Engineer: A lysine on one of the target's helices touches both chains of our starting antibody Fv. The target is a 4Fe-4S ferredoxin-type domain-containing protein from the TACK group.

Target sequence: MIAYYGYADGSGEYYVAIDFDKCDGCGKCIKKCPQSALELITQFIDLEDKVVVSVSKENRKKIKYICSSCKPDISQPSCAEACDKEAISIIWKPS

Starting Fv: VH: QVQLKESGPGLVAPSQSLSITCTVSGFSGTLYNVSWIRQPPGKGLEWLGVIVGAGITFYNSAFLSRLSISKDNSKSQVFLKMNSLQTDDTAIYYCVRGMYTPTQVWGAGTTVTVSS VL: DVLMTQTPLSLPVSLGDQASISCRSSQSLQARSGSSDLEWYLQKPGQSPQLLIYKASNRASGVPDRFSGSGSGTDFTLKINRVEAEDLGLYYCFQDYGYVDTFGGGTKLEIK

Modelled complex:
Amino acid sequence: MIAYYGYADGSGEYYVAIDFDKCDGCGKCIKKCPQSALELITQFIDLEDKVVVSVSKENRKKIKYICSSCKPDISQPSCAEACDKEAISIIWKPS
Amino acid sequence: QVQLKESGPGLVAPSQSLSITCTVSGFSGTLYNVSWIRQPPGKGLEWLGVIVGAGITFYNSAFLSRLSISKDNSKSQVFLKMNSLQTDDTAIYYCVRGMYTPTQVWGAGTTVTVSS
Amino acid sequence: DVLMTQTPLSLPVSLGDQASISCRSSQSLQARSGSSDLEWYLQKPGQSPQLLIYKASNRASGVPDRFSGSGSGTDFTLKINRVEAEDLGLYYCFQDYGYVDTFGGGTKLEIK
């Protein structure tokens, strides 16, 4: 189960993609996010509660502003870089 | 323009608890990551822990049983509490905003002396 | 926890000398992107520490280009091309790869 948080506009499409099956809830991406945009949540997956990372509710509609400097063609996104499980990634499709 | 100021007790007796407040000024909204670092006299820097904007904490393993970091966003304050002080907890205590970014702000530090 | 070993502990220099400080980590600091989660800090006498280098080789804003960082994985070097009086103080390497961050033991850069 993959959650996508982001936007689409004239500049392109930008998503923080989080694969809840790969995430182990370690929180390294949360520590490394310079905007503190991430939080831990409990998600019901495969008949079990699992602690995973998510974009915080407060920040889900603000990705365009919060993550504006974290496009992969500008800099390495700290959250994706920190994740050893490849659970969090950044999708950037410029127009 | 972001500034950090540590406020602590100065002198604390052994076995008692330390409480230090880091006041963050010059910004609005949810606090960014704030780290605590200490430096004993004549010794090197020691990372104590960090609280992130979501309120999650990460601690130095050596202090895990007696250290807590908390915050109050409405007051723009971050708190360090350390229990069971010993004389080797004497140090300058720093709070730092944005340690995992190139744009860090350090407080000036507050000296805590643990002595009878 | 990651052990950070700095050498030398004391580095006496003359002004204008090149200085070189080594930092070794007990495990790789290399992130999936290939960059290393290694920073260098300078603490001038009577001051709070300041960031010099992040991600092993990137100078922080306002840091003179006589400072350079190199290395990857477990072995890192900070070089100061021509030491000036304002460069004297305590130097620390720092890793933020894992959950627990650690500083190196420090290197005192001082006049001979």

What surrounds that lysine?

Analyst: Every structure and outcome here is a model's prediction, and none is measured. With each chain numbered sequentially, the lysine is target K31. It lies against heavy-chain F58 and Y100 and forms a salt bridge with light-chain D101. Nearby, target K32 pairs with light-chain D37 and D96, while CDR-L1 gathers around target E81.

Engineer: What does heavy-chain N33I do in CDR-H1?

Analyst: It is predicted to impair binding. Asparagine and isoleucine both only graze target S36, but the backbone hydrogen bond from heavy-chain G53 to S36 disappears. A branched, nonpolar side chain may disturb this polar spot. We keep the starting design as the parent sequence.

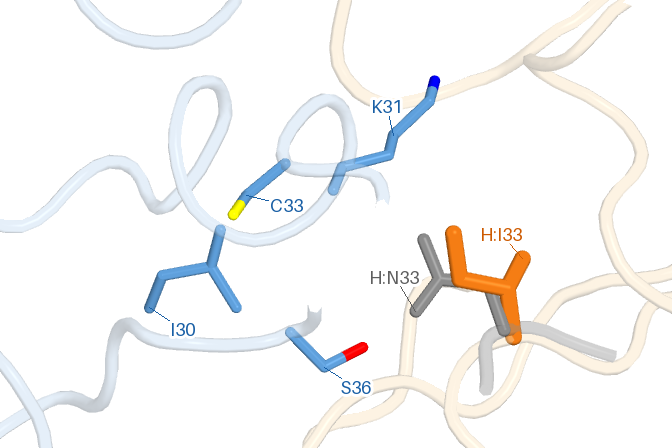
Heavy-chain N33I near target I30, K31, C33 and S36, with the old side chain gray, the new one orange and target residues blue. Here and below, any dashes link polar atoms that lie close in one sampled model; the text follows the consensus of the predictions, so the two can differ.

Engineer: And heavy-chain I56V in CDR-H2?

Analyst: Predicted binding is essentially unchanged. Valine still rests on target I30 and also meets L40, so this hydrophobic patch seems to tolerate a shorter side chain. The swap is not kept.

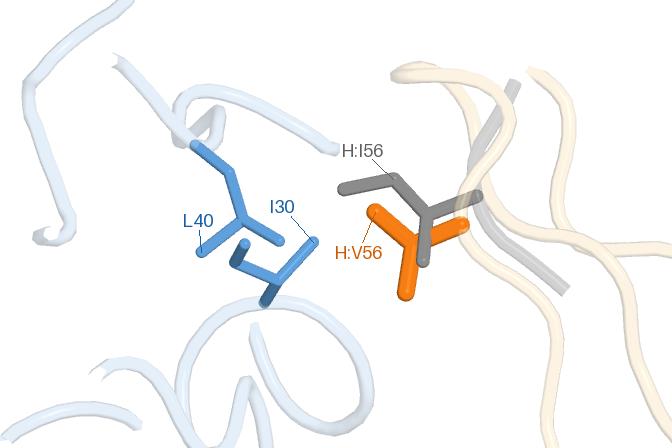
Heavy-chain I56V beside target I30 and L40.

Engineer: How does light-chain A31H fare in CDR-L1?

Analyst: It is predicted to boost binding. Histidine keeps alanine's contact with target E81 and adds a hydrogen bond to its backbone, which a methyl group cannot offer. That apparently outweighs losing the bond from light-chain R32 to the target A80 backbone. A31H enters the parent sequence.

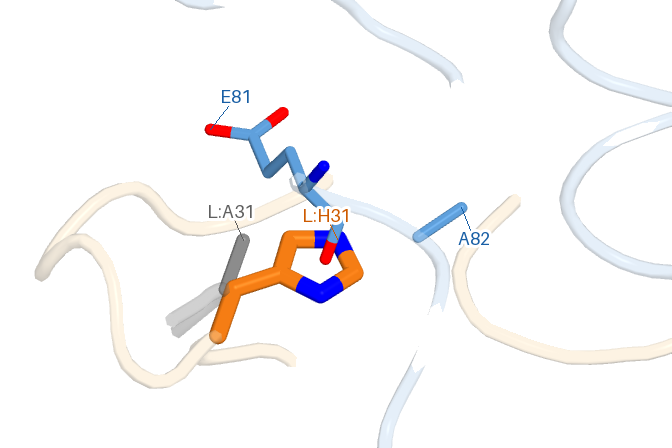
Light-chain A31H beside target E81 and A82.

Engineer: What about heavy-chain A54S with light-chain S35N?

Analyst: The pair ranks better, and both carry forward. In CDR-H2, alanine sits against target E39, whereas serine only brushes I30, L38 and E39. In CDR-L1, asparagine retains serine's hydrogen bond to target E81 and packs against it too. Heavy-chain N33 loses a bond to the target K31 backbone. The closer fit at E81 could help, but this round cannot separate the swaps.

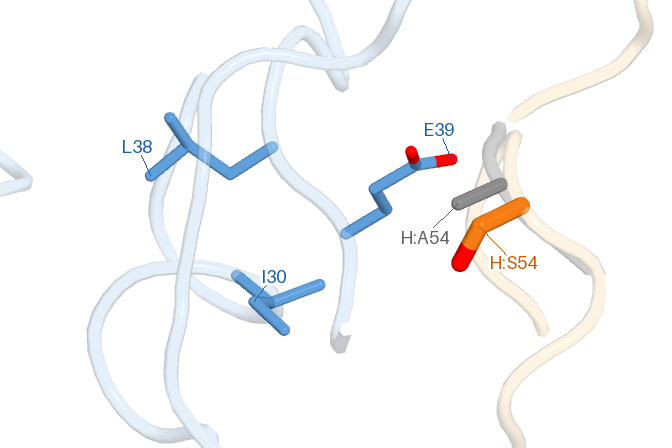
Heavy-chain A54S near target I30, L38 and E39.

Engineer: Does the neighboring light-chain S36N matter?

Analyst: It ranks about the same. Neither residue makes lasting contact with the target. Elsewhere, heavy-chain V52 settles against target I30, and light-chain K55 loses its salt bridge to E81. The parent sequence stands.

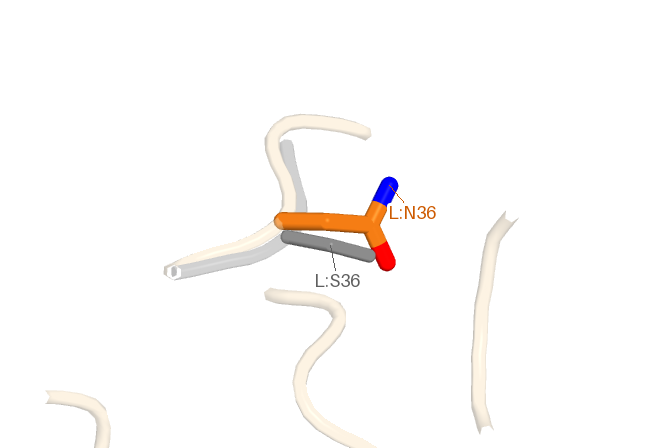
Light-chain S36N, with no target residue close enough to draw.

Engineer: What happens with light-chain D96N in CDR-L3?

Analyst: Predicted binding holds steady. The salt bridge to target K32 becomes a hydrogen bond, and the backbone bond persists. A neutral polar partner seems sufficient, perhaps because light-chain D37 still supplies a charge. We retain D96.

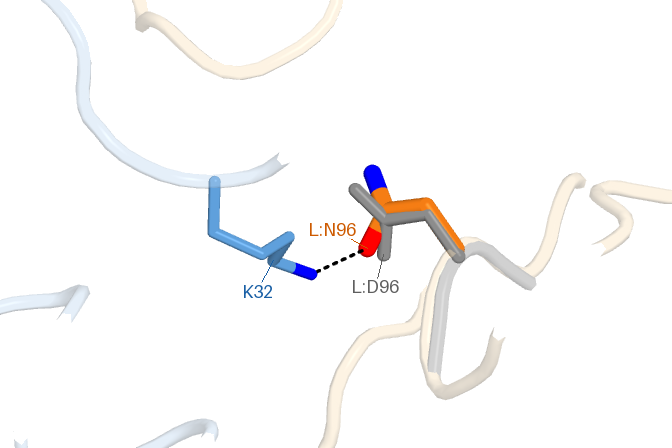
Light-chain D96N beside target K32.

Engineer: And light-chain G98L, in the same loop?

Analyst: Its ranking is about level with the parent sequence. Glycine and leucine both bond to target K31 through their backbone, which may explain why the added side chain matters little. Glycine stays.

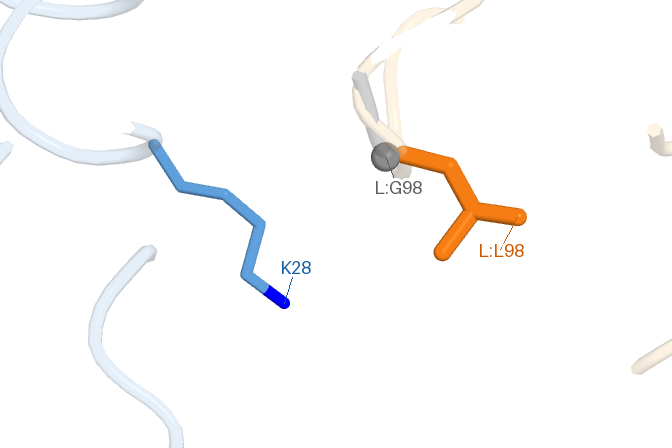
Light-chain G98L near target K28.

Engineer: What comes of heavy-chain T101D in CDR-H3?

Analyst: Predicted binding is much the same. Aspartate leans on target P34 as threonine does, with no new partner for its charge, while heavy-chain Y100 loses contact with target K32. The swap is set aside.

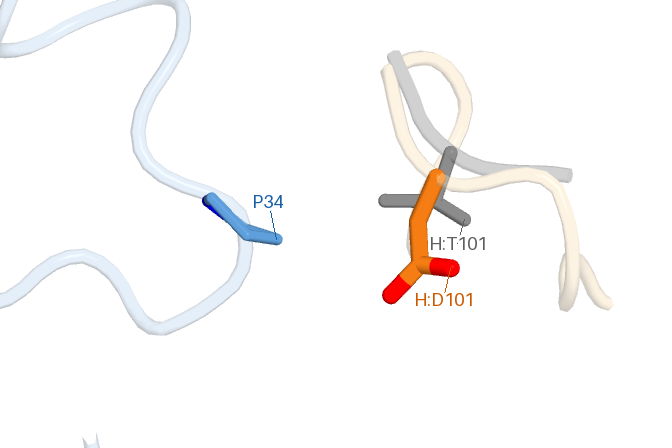
Heavy-chain T101D beside target P34.

Engineer: How about heavy-chain G53L with light-chain K55L?

Analyst: Together they are predicted to diminish binding. In CDR-H2, glycine's backbone hydrogen bond to target S36 gives way to leucine packing. In CDR-L2, leucine forfeits the lysine's salt bridge to target E81 and makes no stable contact. Either polar loss could be responsible, and neither swap is kept.

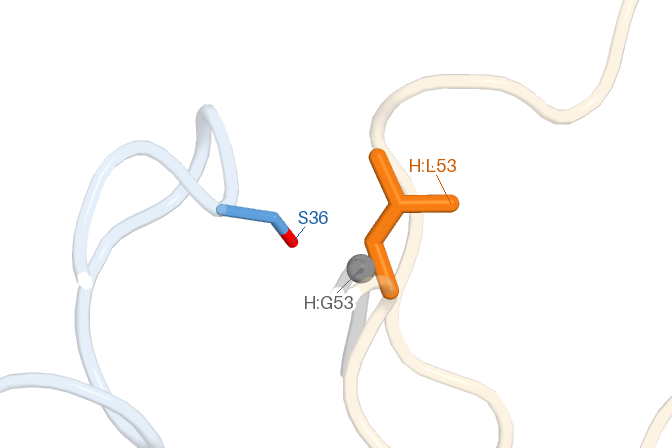
Heavy-chain G53L beside target S36.

Engineer: What does light-chain D37L do in CDR-L1?

Analyst: It is predicted to bind far worse. Aspartate forms a salt bridge with target K32, despite lying near the like charge of E81. Leucine packs against E81 but gives up the bridge, probably leaving a nonpolar group between charges. Light-chain S33 also loses its hydrogen bond to E81, and heavy-chain Y32 and T101 lose contact with target Q35 and P34. D37 stays.

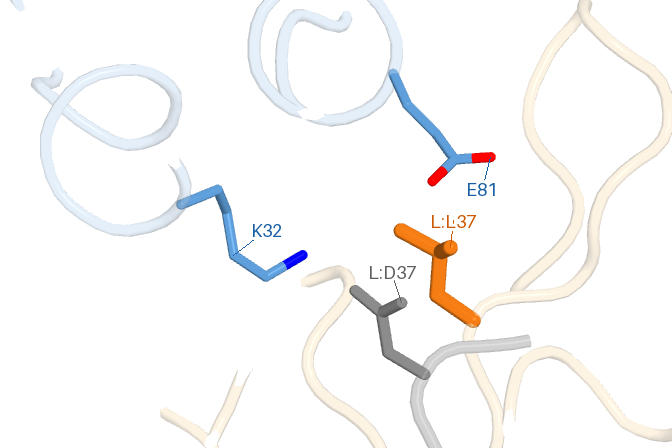
Light-chain D37L with target K32 and E81.

Engineer: And heavy-chain G53L with light-chain R32I?

Analyst: Predicted binding is reduced, so both are dropped. Leucine again trades the backbone bond to target S36 for packing. In CDR-L1, arginine bonds to the target C83 backbone and forms a salt bridge with E86, which isoleucine scarcely reaches. Both pairs containing G53L rank worse, but each removes a salt bridge too, so the cause remains open.

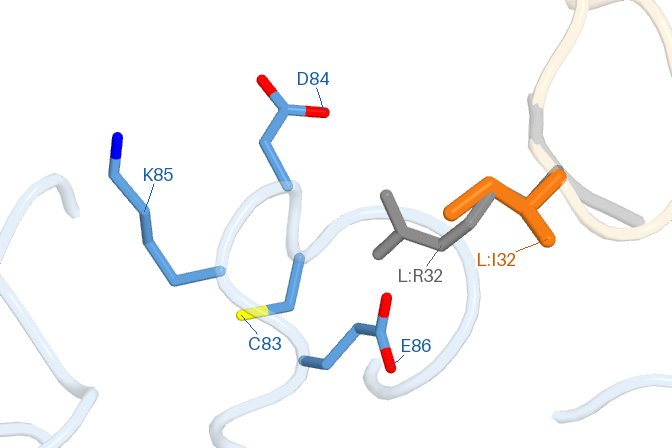
Light-chain R32I near target C83, D84, K85 and E86.

Engineer: What about heavy-chain V52T in CDR-H2?

Analyst: This swap is predicted to improve binding and joins the parent sequence. Valine only skims target I30, K31 and S36, whereas threonine packs against I30. Heavy-chain S54 gains contact with target E39, and heavy-chain I56 leaves I30. The hydroxyl may suit these partly polar surroundings, though the contacts don't fully explain the gain: valine also reaches I30 in variants that rank no better.

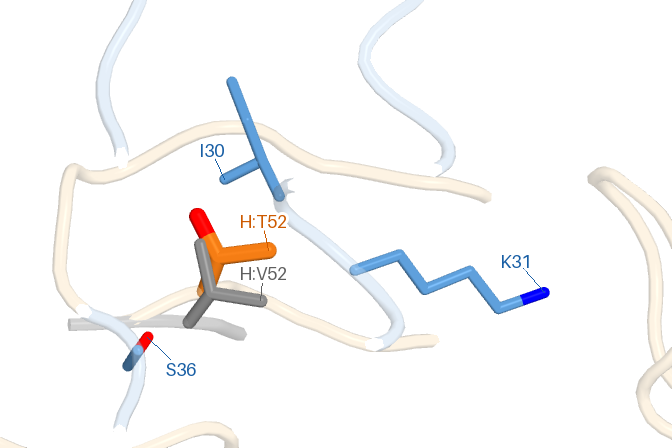
Heavy-chain V52T near target I30, K31 and S36.

Engineer: How does light-chain H31N/G98L fare?

Analyst: It ranks worse and is not carried forward. Asparagine still touches target E81 but lacks histidine's hydrogen bond to its backbone. Leucine preserves the backbone bond to target K31, while light-chain Y99 loses contact with target C26. Since G98L alone is neutral in an earlier parent sequence, losing histidine is the likelier cause.

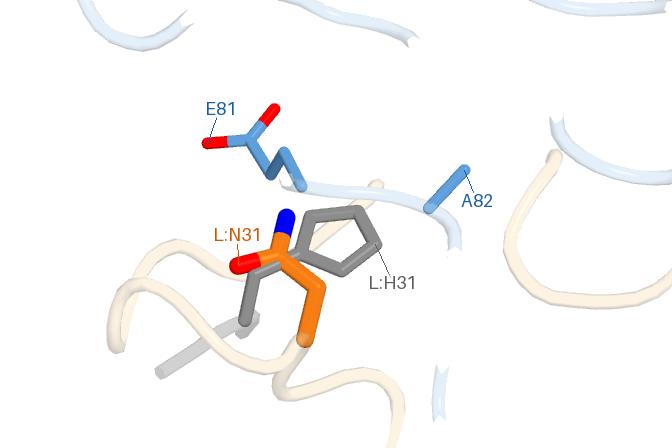
Light-chain H31N beside target E81 and A82.

Engineer: And heavy-chain L31S/I56L?

Analyst: The pair is predicted to bind better, and both enter the parent sequence. In CDR-H1, L31 has no consistent target contact, while serine hydrogen-bonds to target E58 and N59. At position 56, isoleucine touches target L40, whereas leucine spans G27, I30 and L40. Both the new polar bonds and the broader packing may contribute.

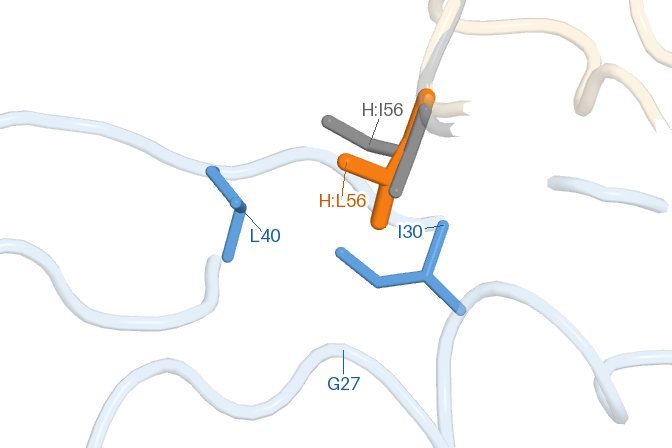
Heavy-chain I56L beside target G27, I30 and L40.

Engineer: What does light-chain D37Q/G98W do?

Analyst: Predicted binding is reduced. Glutamine hydrogen-bonds to target K32 and E81 but gives up the salt bridge. Tryptophan keeps the backbone bond to target K31. Light-chain H31 shifts its bonding from the target E81 backbone to A80 and C83, and heavy-chain S31 loses target N59. Alongside D37L, this suggests the charge matters, though tryptophan's bulk could also hurt. We keep neither.

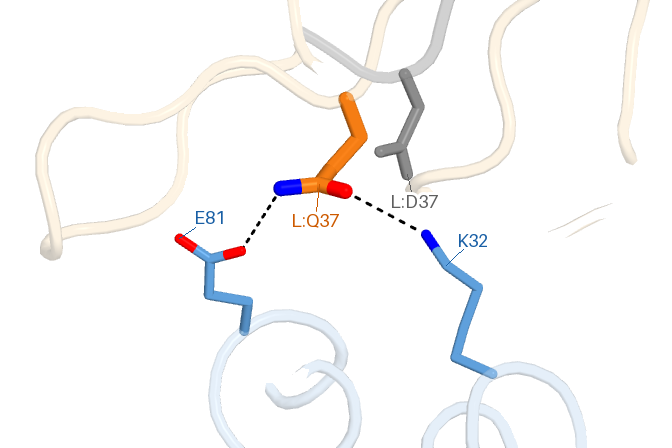
Light-chain D37Q with target K32 and E81.

Engineer: Which design comes out best overall?

Analyst: The one with heavy-chain L31S/V52T/A54S/I56L and light-chain A31H/S35N. It ranks far better than the start, with a confidently predicted interface.

Final Fv: VH: QVQLKESGPGLVAPSQSLSITCTVSGFSGTSYNVSWIRQPPGKGLEWLGVITGSGLTFYNSAFLSRLSISKDNSKSQVFLKMNSLQTDDTAIYYCVRGMYTPTQVWGAGTTVTVSS VL: DVLMTQTPLSLPVSLGDQASISCRSSQSLQHRSGNSDLEWYLQKPGQSPQLLIYKASNRASGVPDRFSGSGSGTDFTLKINRVEAEDLGLYYCFQDYGYVDTFGGGTKLEIK

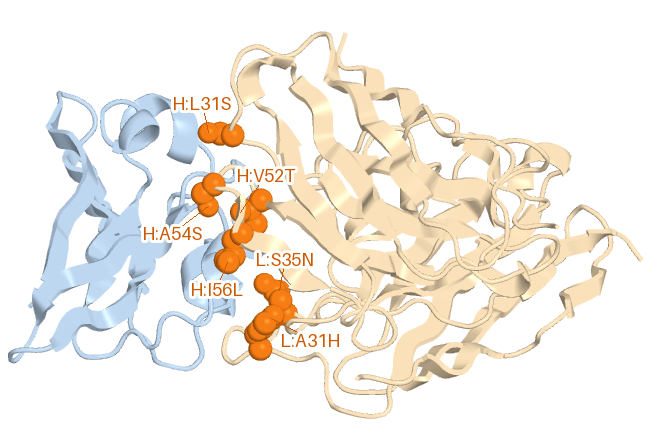
The final complex, with the target pale blue, the binder pale orange and side chains that differ from the start as orange spheres.

Engineer: What does this target want from a binder?

Analyst: The predictions favor acidic partners for target K31 and K32, at light-chain D101 and especially D37, while light-chain 96 tolerates a neutral amide. Heavy-chain F58 and Y100 supply aromatic packing against K31. Around target E81 and E86, they favor hydrogen-bonding and basic side chains: light-chain H31, R32, S33, N35 and K55.

On the heavy chain, they favor T52 against target I30, an aliphatic residue such as L56 across I30 and L40, and small hydroxyls at 31 and 54, although those serines and L56 appear only in paired swaps. They disfavor trading polar contacts for hydrophobic bulk, most clearly at light-chain D37, also at heavy-chain N33, and less certainly at heavy-chain G53 and light-chain R32 and K55.